An arginine, set in a strand close to a tryptophan, marks the site studied here on a DUF6957 family protein from Pseudomonas. The binder is a 123-residue nanobody, and both chains are numbered sequentially rather than by an antibody scheme. All structures and changes in binding are computed, not measured.

Target sequence: MAAKTFPGKAFCVVKQWILIDLTVTPVEREKLTSLGLLPMTLFAHEIVLDSKGRFQSGMWVRSNFGKSFTEDYMFETKSTVYLLWGSGLRKEASIGAAFSMKAA

Starting nanobody: QVQLVESGGGLVQAGGSLRLSCAASESISDFNFIGWFRQAPGPEREFVATILWPLGLTYYRNSVKGRFTISRDNAKNTVYLQMNNMKPEDTAVYYCAAREDDVSPDSELYQYWGQGTQVTVSS

Predicted complex (target, then binder):
Amino acid sequence: MAAKTFPGKAFCVVKQWILIDLTVTPVEREKLTSLGLLPMTLFAHEIVLDSKGRFQSGMWVRSNFGKSFTEDYMFETKSTVYLLWGSGLRKEASIGAAFSMKAA
Amino acid sequence: QVQLVESGGGLVQAGGSLRLSCAASESISDFNFIGWFRQAPGPEREFVATILWPLGLTYYRNSVKGRFTISRDNAKNTVYLQMNNMKPEDTAVYYCAAREDDVSPDSELYQYWGQGTQVTVSS
């Protein structure tokens, strides 16, 4: 059903997932909303299947900003609809922590 | 698909300034991060500065804070690095890089890279 809702978009089934609510200011939230983005990202410890073979099964994945989160299991980014399998966690983090910014 | 082209490198005396440009061939509104890395003779490419495109937030390597400024011009699909009070240790090939997609261990943190521009700071 993800393929019908998001035609042409890759889907990725993940386990041991963490939805991350990004700590943002009201101005930052407004800007993300104007771009069609959520102050949310995903980290998953285990990829089960990537529909386009971009990511190897068994490896971890960190997503970009989410575009939508629907039905409590479909987390959409620009490139991917993540299908959240099983139980997971919901946490808060700063943008720097969530995107693993490299520093000196 | 997306091409990044650096310009503005060259020779400068210590204490001098240079401004690097990174022009993108397509709209850069889809990038998460776009910024600068550098590689001197030595073990690895190091982070210099980046801008989180959707929000305009900037991040810098500690050794360049207060001396370097990253900025953008969305209309021109261009990112700039203003480098002031340059030091011999800033000598390196500077690369523009952009991060668009979700990341896994088998994929690079930054997917698009320029060819590099040489910056040399004479003492």
């Amino acid at each position: 059903m993800a393929a019908k809702t998001f035609p042409g978009k890759a889907f990725c089934v993940v386990k041991q997932w963490i939805l991350i609510d990004l700590t943002v200011t009201p101005v930052e939230r407004e800007k993300l909303t104007s771009l069609g983005l959520l102050p949310m990202t995903l980290f998953a410890h285990e990829i089960v299947l990537d529909s386009k073979g971009r990511f190897q099964s068994g490896m971890w994945v960190r997503s970009n900003f989410g575009k939508s989160f629907t039905e409590d299991y479909m987390f959409e980014t620009k490139s991917t609809v993540y299908l959240l399998w099983g139980s997971g966690l919901r946490k808060e983090a700063s943008i720097g922590a969530a995107f693993s910014m490299k520093a000196a | 698909q997306v091409q990044l082209v650096e310009s503005g490198g060259g020779l400068v005396q210590a204490g001098g300034s240079l401004r690097l440009s990174c022009a993108a061939s397509e709209s850069i509104s889809d990038f998460n991060f776009i910024g600068w890395f550098r590689q001197a003779p030595g073990p690895e490419r190091e982070f210099v500065a980046t801008i989180l495109w959707p929000l305009g937030l900037t991040y810098y390597r500690n050794s360049v804070k207060g001396r370097f400024t990253i900025s953008r011009d969305n209309a021109k699909n261009t990112v700039y690095l203003q480098m002031n009070n340059m030091k011999p240790e800033d000598t390196a090939v500077y690369y523009c890089a952009a991060r668009e997609d979700d990341v896994s261990p088998d994929s690079e943190l930054y997917q698009y890279w320029g060819q590099g521009t040489q910056v040399t700071v004479s003492s």

Initially, CDR3 runs along the strand bearing target Trp60 and Arg62, CDR1 meets target Asn64, Lys78 and Phe99, and CDR2 rests against target Leu32, Phe65 and Ile95. Each mutant is built on and compared with the reference, the best design up to that point. All substitutions are in the binder.

The Asp30Arg+Asn32Thr+Phe33Ser mutant is predicted to bind about as well as the starting design, which remains the reference. The pose shifts, and Arg30 replaces a salt bridge to target Lys78 with a backbone hydrogen bond. Thr32 only grazes target Asn64, and Ser33 gives up the packing on target Phe99 and Met101. The contacts do not explain why these losses are tolerated.

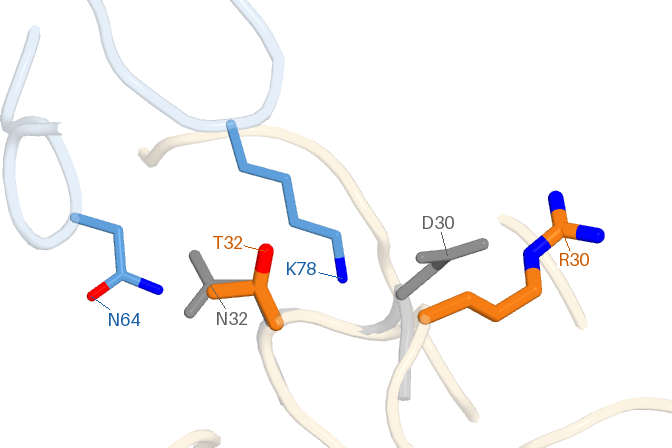
Asn32Thr and Asp30Arg near target Asn64 and Lys78, with the old binder laid onto the new pose, old side chains gray, new ones orange and target residues blue. Throughout, dashed lines are the polar contacts of just the one model drawn; some don't hold up in repeat predictions, and the text doesn't count them.

The Arg99His+Asp102Gly mutant shows reduced predicted binding and cannot be placed reliably on the target. In the reference, binder Arg99 lies against target Phe99, while binder Asp102 hydrogen-bonds within a polar pocket formed by target Thr77, Thr80, Tyr82 and the Asn64 backbone. Either loss could contribute.

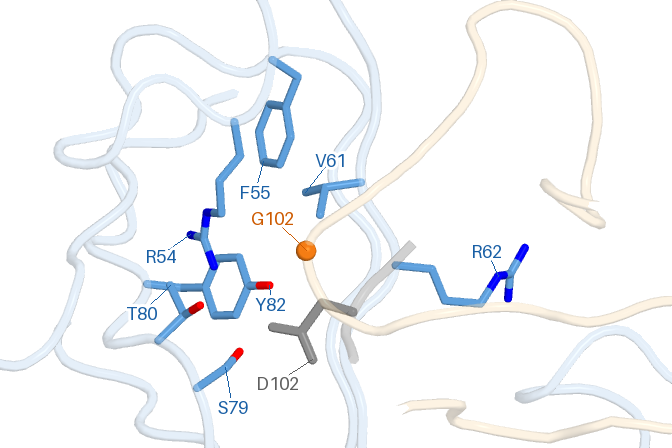
Asp102Gly with target Phe55, Arg62, Thr80 and Tyr82.

Leu52Phe+Ser104Ala+Leu109Ser is expected to be a worse binder than the reference. Its pose is uncertain, so only the old contacts can be read. Binder Leu52 sits against target Phe65 and Ile95, where a ring may fit poorly, and binder Ser104 hydrogen-bonds to the backbone of target Trp60. Binder Leu109 has little contact to lose.

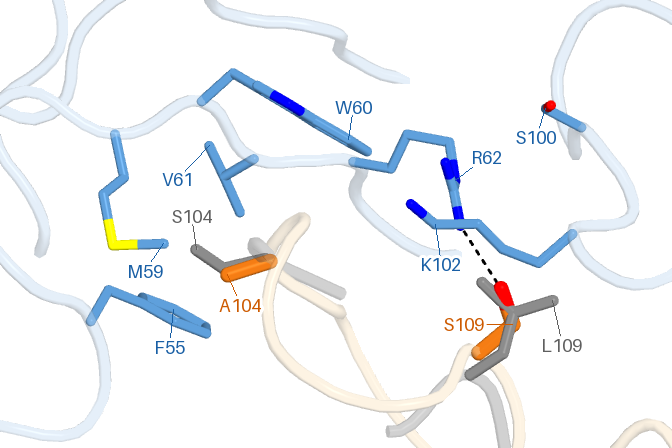
Ser104Ala and Leu109Ser with target Phe55, Trp60 and Arg62.

Introducing Leu52Phe+Leu55Phe+Leu57Glu is predicted to lower binding, again without a dependable pose. Binder Leu55 normally packs against target Glu28, Lys31 and Leu32, and binder Leu57 skims target Glu28 and Ile95. The larger rings may crowd these helices, and the new glutamate may repel target Glu28.

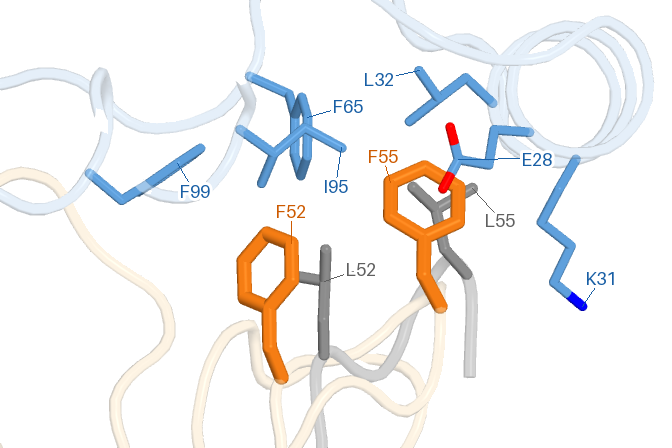
Leu55Phe and Leu52Phe with target Glu28, Lys31, Leu32, Phe65 and Ile95.

Pro54Ala+Arg99Glu+Glu100Asp strengthens modelled binding and becomes the reference. Binder Arg99 holds a positive charge close to target Arg62, whereas Glu99 forms a salt bridge with it. Ala54 touches target Leu37 and Phe65 more lightly than proline does, and Asp100 loses a backbone hydrogen bond to target Asn64. Turning repulsion into attraction is a plausible source of the gain, although the substitutions are not tested separately.

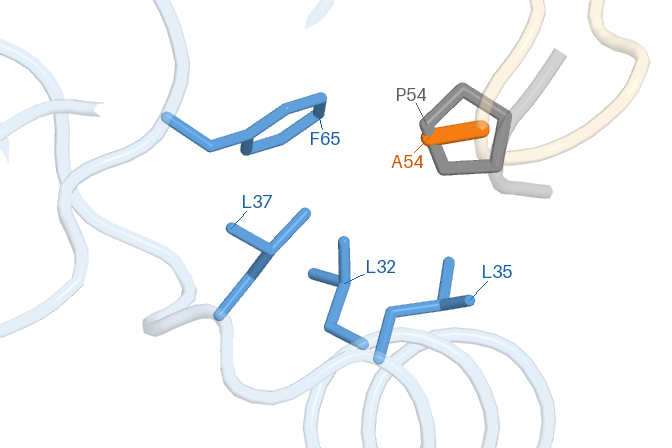
Pro54Ala with target Leu32, Leu35, Leu37 and Phe65.

The Leu55Ala+Asp102His mutant is predicted to associate far less readily than the reference, and no trustworthy pose emerges. Alanine removes most of the side chain that covers target Glu28, Lys31 and Leu32. Histidine replaces the carboxylate in the polar pocket with a bulkier ring, which may suit the surrounding hydroxyls poorly.

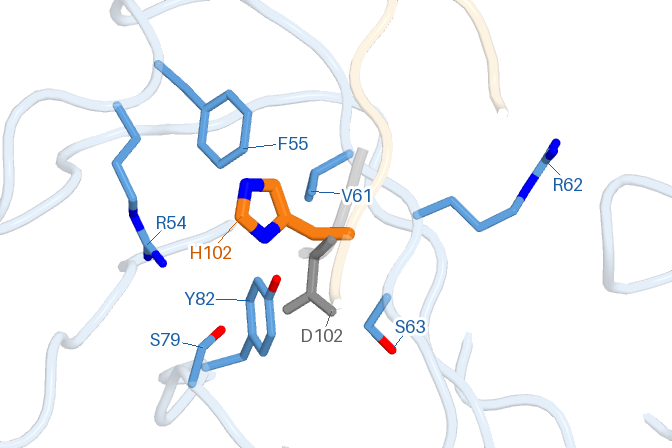
Asp102His with target Phe55, Arg62, Ser63 and Tyr82.

Set against the reference, Asn32Leu+Leu109Tyr is computed to bind better, and both substitutions are carried forward. Binder Leu32 gives up a hydrogen bond to target Asn64 but still packs there, and it also reaches target Phe65 and Phe99. Tyr109 lies against target Trp60, whereas the leucine makes no lasting contact. Both changes cover aromatic surface, which probably accounts for the improvement.

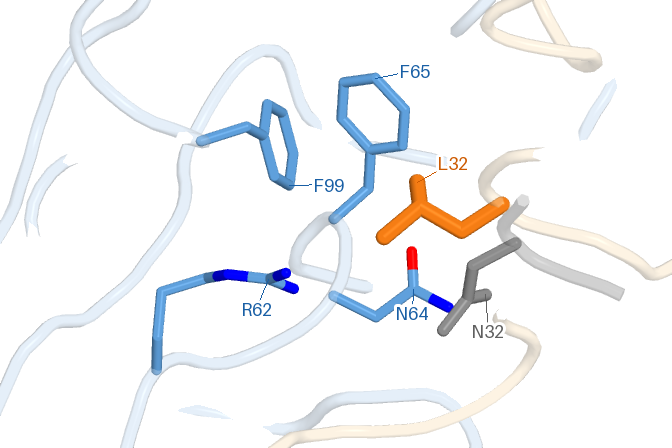
Asn32Leu with target Asn64, Phe65 and Phe99.

The Asp101Trp+Asp106Val mutant shows greatly reduced predicted binding. Trp101 trades a hydrogen bond to target Ser79 for packing on target Asn64, and Val106 contacts target Met59 instead of Gln56. Binder Phe47 gains contact with target Ala103, but binder Leu32 loses target Phe65. The added hydrophobic bulk apparently fails to replace what the aspartates provide.

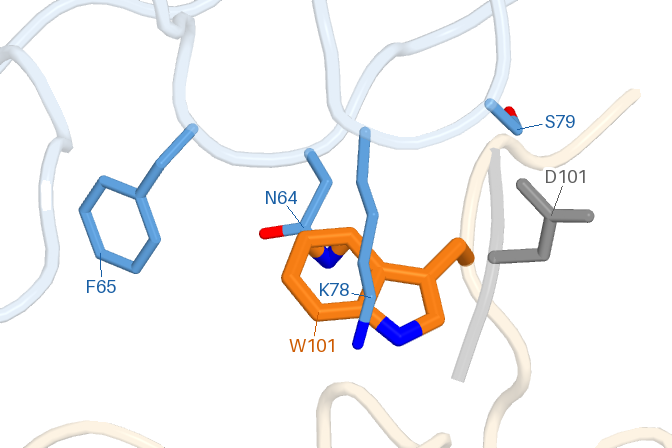
Asp101Trp with target Asn64, Phe65, Lys78 and Ser79.

Leu52Pro+Asp106Gly is expected to be a far worse binder than the reference, and its placement is unresolved. Proline removes the leucine that meets target Phe65 and Ile95 and may also distort CDR2. Glycine removes the side chain touching target Gln56 and could loosen CDR3.

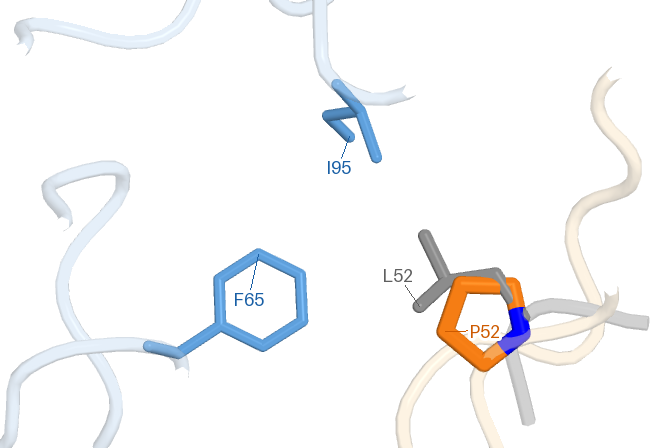
Leu52Pro with target Phe65 and Ile95.

Introducing Glu99Tyr+Val103Leu is predicted to lower binding sharply. Tyr99 hydrogen-bonds to target Arg62 and packs against it, but the salt bridge is gone. Leu103 keeps the contacts that valine makes with target Trp60 and Arg62, while binder Tyr109 comes away from that tryptophan. The result suggests that a neutral partner serves the arginine less well, though crowding by the longer leucine may also matter.

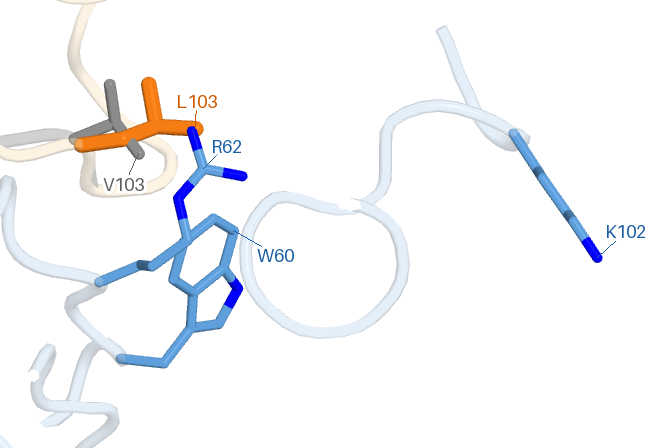
Val103Leu with target Trp60, Arg62 and Lys102.

Leu57Asn+Asp102Leu leaves modelled binding about unchanged and is not retained. Asn57 stays peripheral, but the pose shifts. Leu102 sits outside the polar pocket and takes over the role of binder Val103, packing on target Trp60 and pairing with the backbone of target Arg62. CDR1 gains backbone hydrogen bonds to target Lys78 and Asn64. This rearrangement may offset the loss of the aspartate.

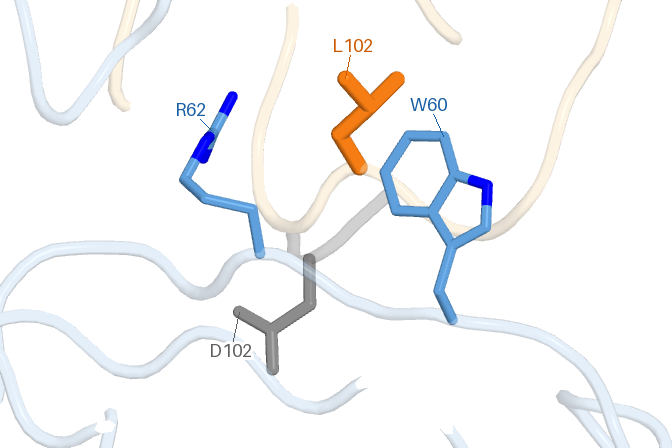
Asp102Leu with target Trp60 and Arg62, the old binder laid onto the new pose.

The Leu32Asn+Glu99Arg mutant, which restores two starting residues, is predicted to associate less readily than the reference. Asn32 holds no stable contact where leucine covers target Asn64, Phe65 and Phe99. Arg99 reaches target Asn64 and Phe99 but again places like charge beside target Arg62, and binder Tyr109 loses target Trp60. This supports the earlier reading of both positions without separating them.

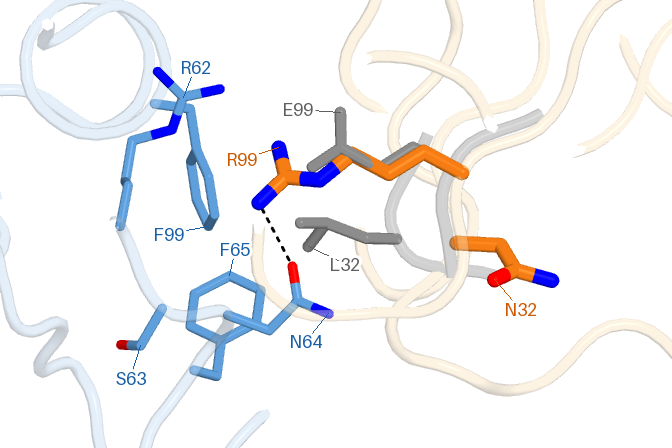
Leu32Asn and Glu99Arg with target Arg62, Asn64, Phe65 and Phe99.

Compared with the reference, Asp102Gly+Val103Ser is computed to bind better and replaces it. Gly102 now makes the backbone hydrogen bond with target Arg62, and Ser103 rests on target Trp60. The polar pocket stays filled, because binder Asp101 now bonds to target Thr77, Tyr82 and the Asn64 backbone. Binder Asp30 gains contacts with target Asn64 and Lys78, while binder Ser104 and Pro105 release target Trp60. In effect, this stretch of CDR3 slips by one residue, which glycine may ease. The same glycine fares worse in the earlier mutant with His99, so the surrounding sequence appears to matter.

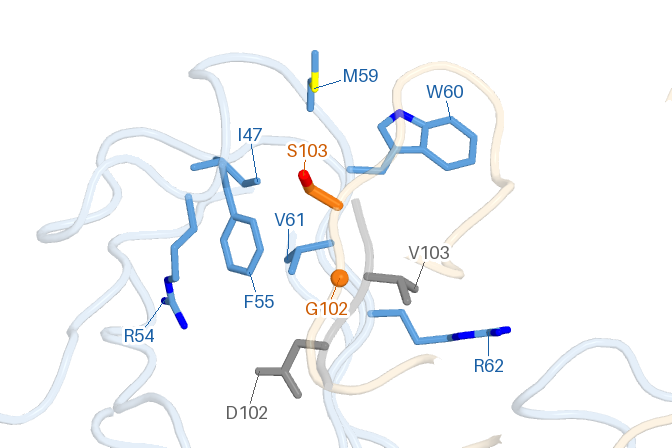
Asp102Gly and Val103Ser with target Phe55, Met59, Trp60 and Arg62.

The Leu32Phe+Tyr109Gly mutant shows reduced predicted binding. Phe32 meets the same target residues as leucine, whereas Gly109 abandons the packing on target Trp60 and Arg62. In the framework, binder Lys65 loses target Ala104, and binder Arg72 approaches the like charge of target Lys31. The missing tyrosine ring is a likely cost, but an effect of the phenylalanine cannot be excluded.

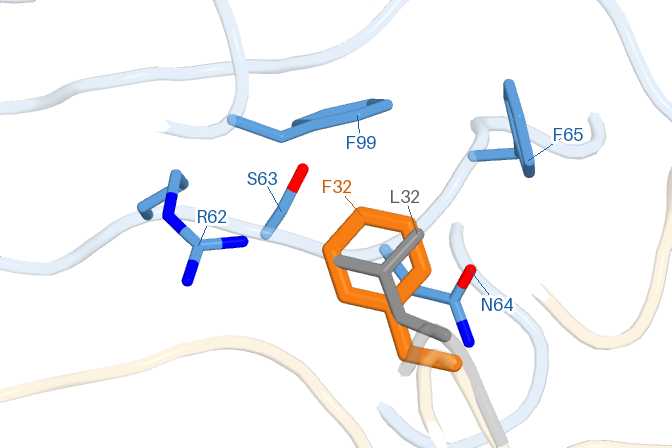
Leu32Phe with target Asn64, Phe65 and Phe99.

Asp30Gly+Phe33Trp is expected to be about as good a binder as the reference, which stays in place. Gly30 loses the salt bridge to target Lys78, but its backbone hydrogen-bonds to that residue and to target Asn64. Trp33 keeps target Phe99 and loses target Met101. Binder Tyr59 gains target Gly96 as binder Lys65 leaves target Ala104, and these exchanges appear to balance.

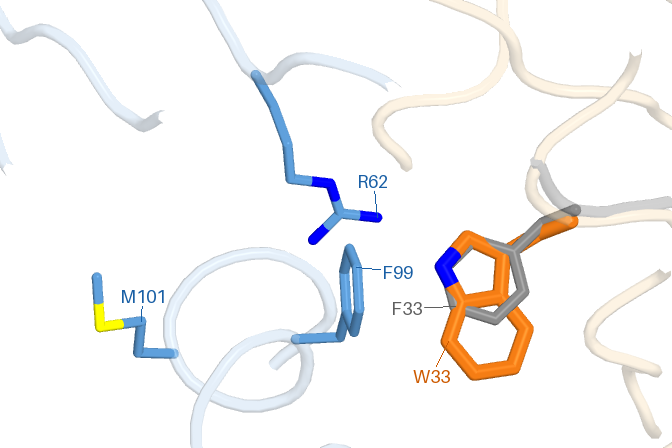
Phe33Trp with target Arg62, Phe99 and Met101.

Introducing Phe31Trp+Gly102Tyr is predicted to lower binding. Trp31, like the phenylalanine, only brushes target Asn64. Tyr102 preserves the backbone bond with target Arg62 and packs against target Trp60, but binder Tyr109 loses that tryptophan and binder Lys65 loses target Ala104. The two tyrosines may compete for the same surface.

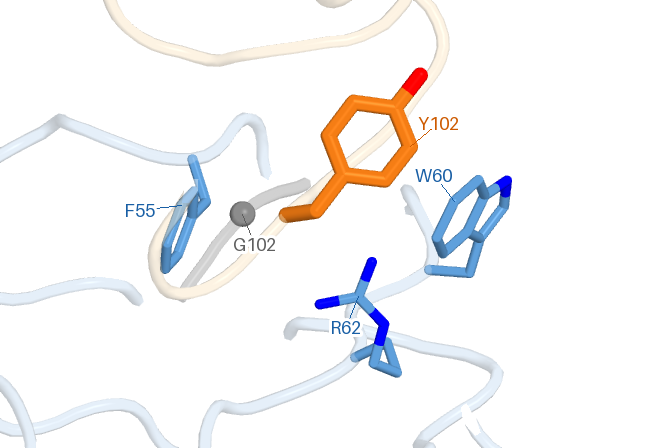
Gly102Tyr with target Phe55, Trp60 and Arg62.

The best design overall carries Asn32Leu+Pro54Ala+Arg99Glu+Glu100Asp+Asp102Gly+Val103Ser+Leu109Tyr. It is predicted to bind far better than the starting nanobody, with moderate confidence in the modelled interface.

Final nanobody: QVQLVESGGGLVQAGGSLRLSCAASESISDFLFIGWFRQAPGPEREFVATILWALGLTYYRNSVKGRFTISRDNAKNTVYLQMNNMKPEDTAVYYCAAEDDGSSPDSEYYQYWGQGTQVTVSS

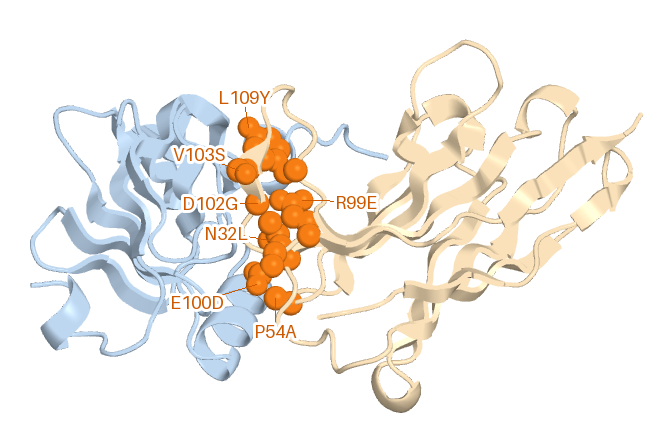
The whole final complex, with the target pale blue, the binder pale orange and side chains that differ from the start as orange spheres.

The predictions favor a binder that meets target Arg62 with both charge and backbone: glutamate at binder position 99 for the salt bridge, and a main-chain hydrogen bond from CDR3. They also favor an aspartate in the pocket lined by target Thr77 and Tyr82, supplied from binder position 102 or, in the best design, from position 101 followed by glycine and serine. Nonpolar packing completes the interface, with binder Leu32 on target Phe65 and Phe99, binder Tyr109 on target Trp60, and binder Leu52 and Leu55 against the target helices. Binder positions 30 and 33 appear more permissive.

The predictions disfavor arginine or a neutral ring at binder position 99, replacement of the leucines at 52 and 55, tryptophan at 101, loss of the aspartate at 106, and changes that remove or displace binder Tyr109. Because every mutant combines substitutions, each of these preferences remains an inference.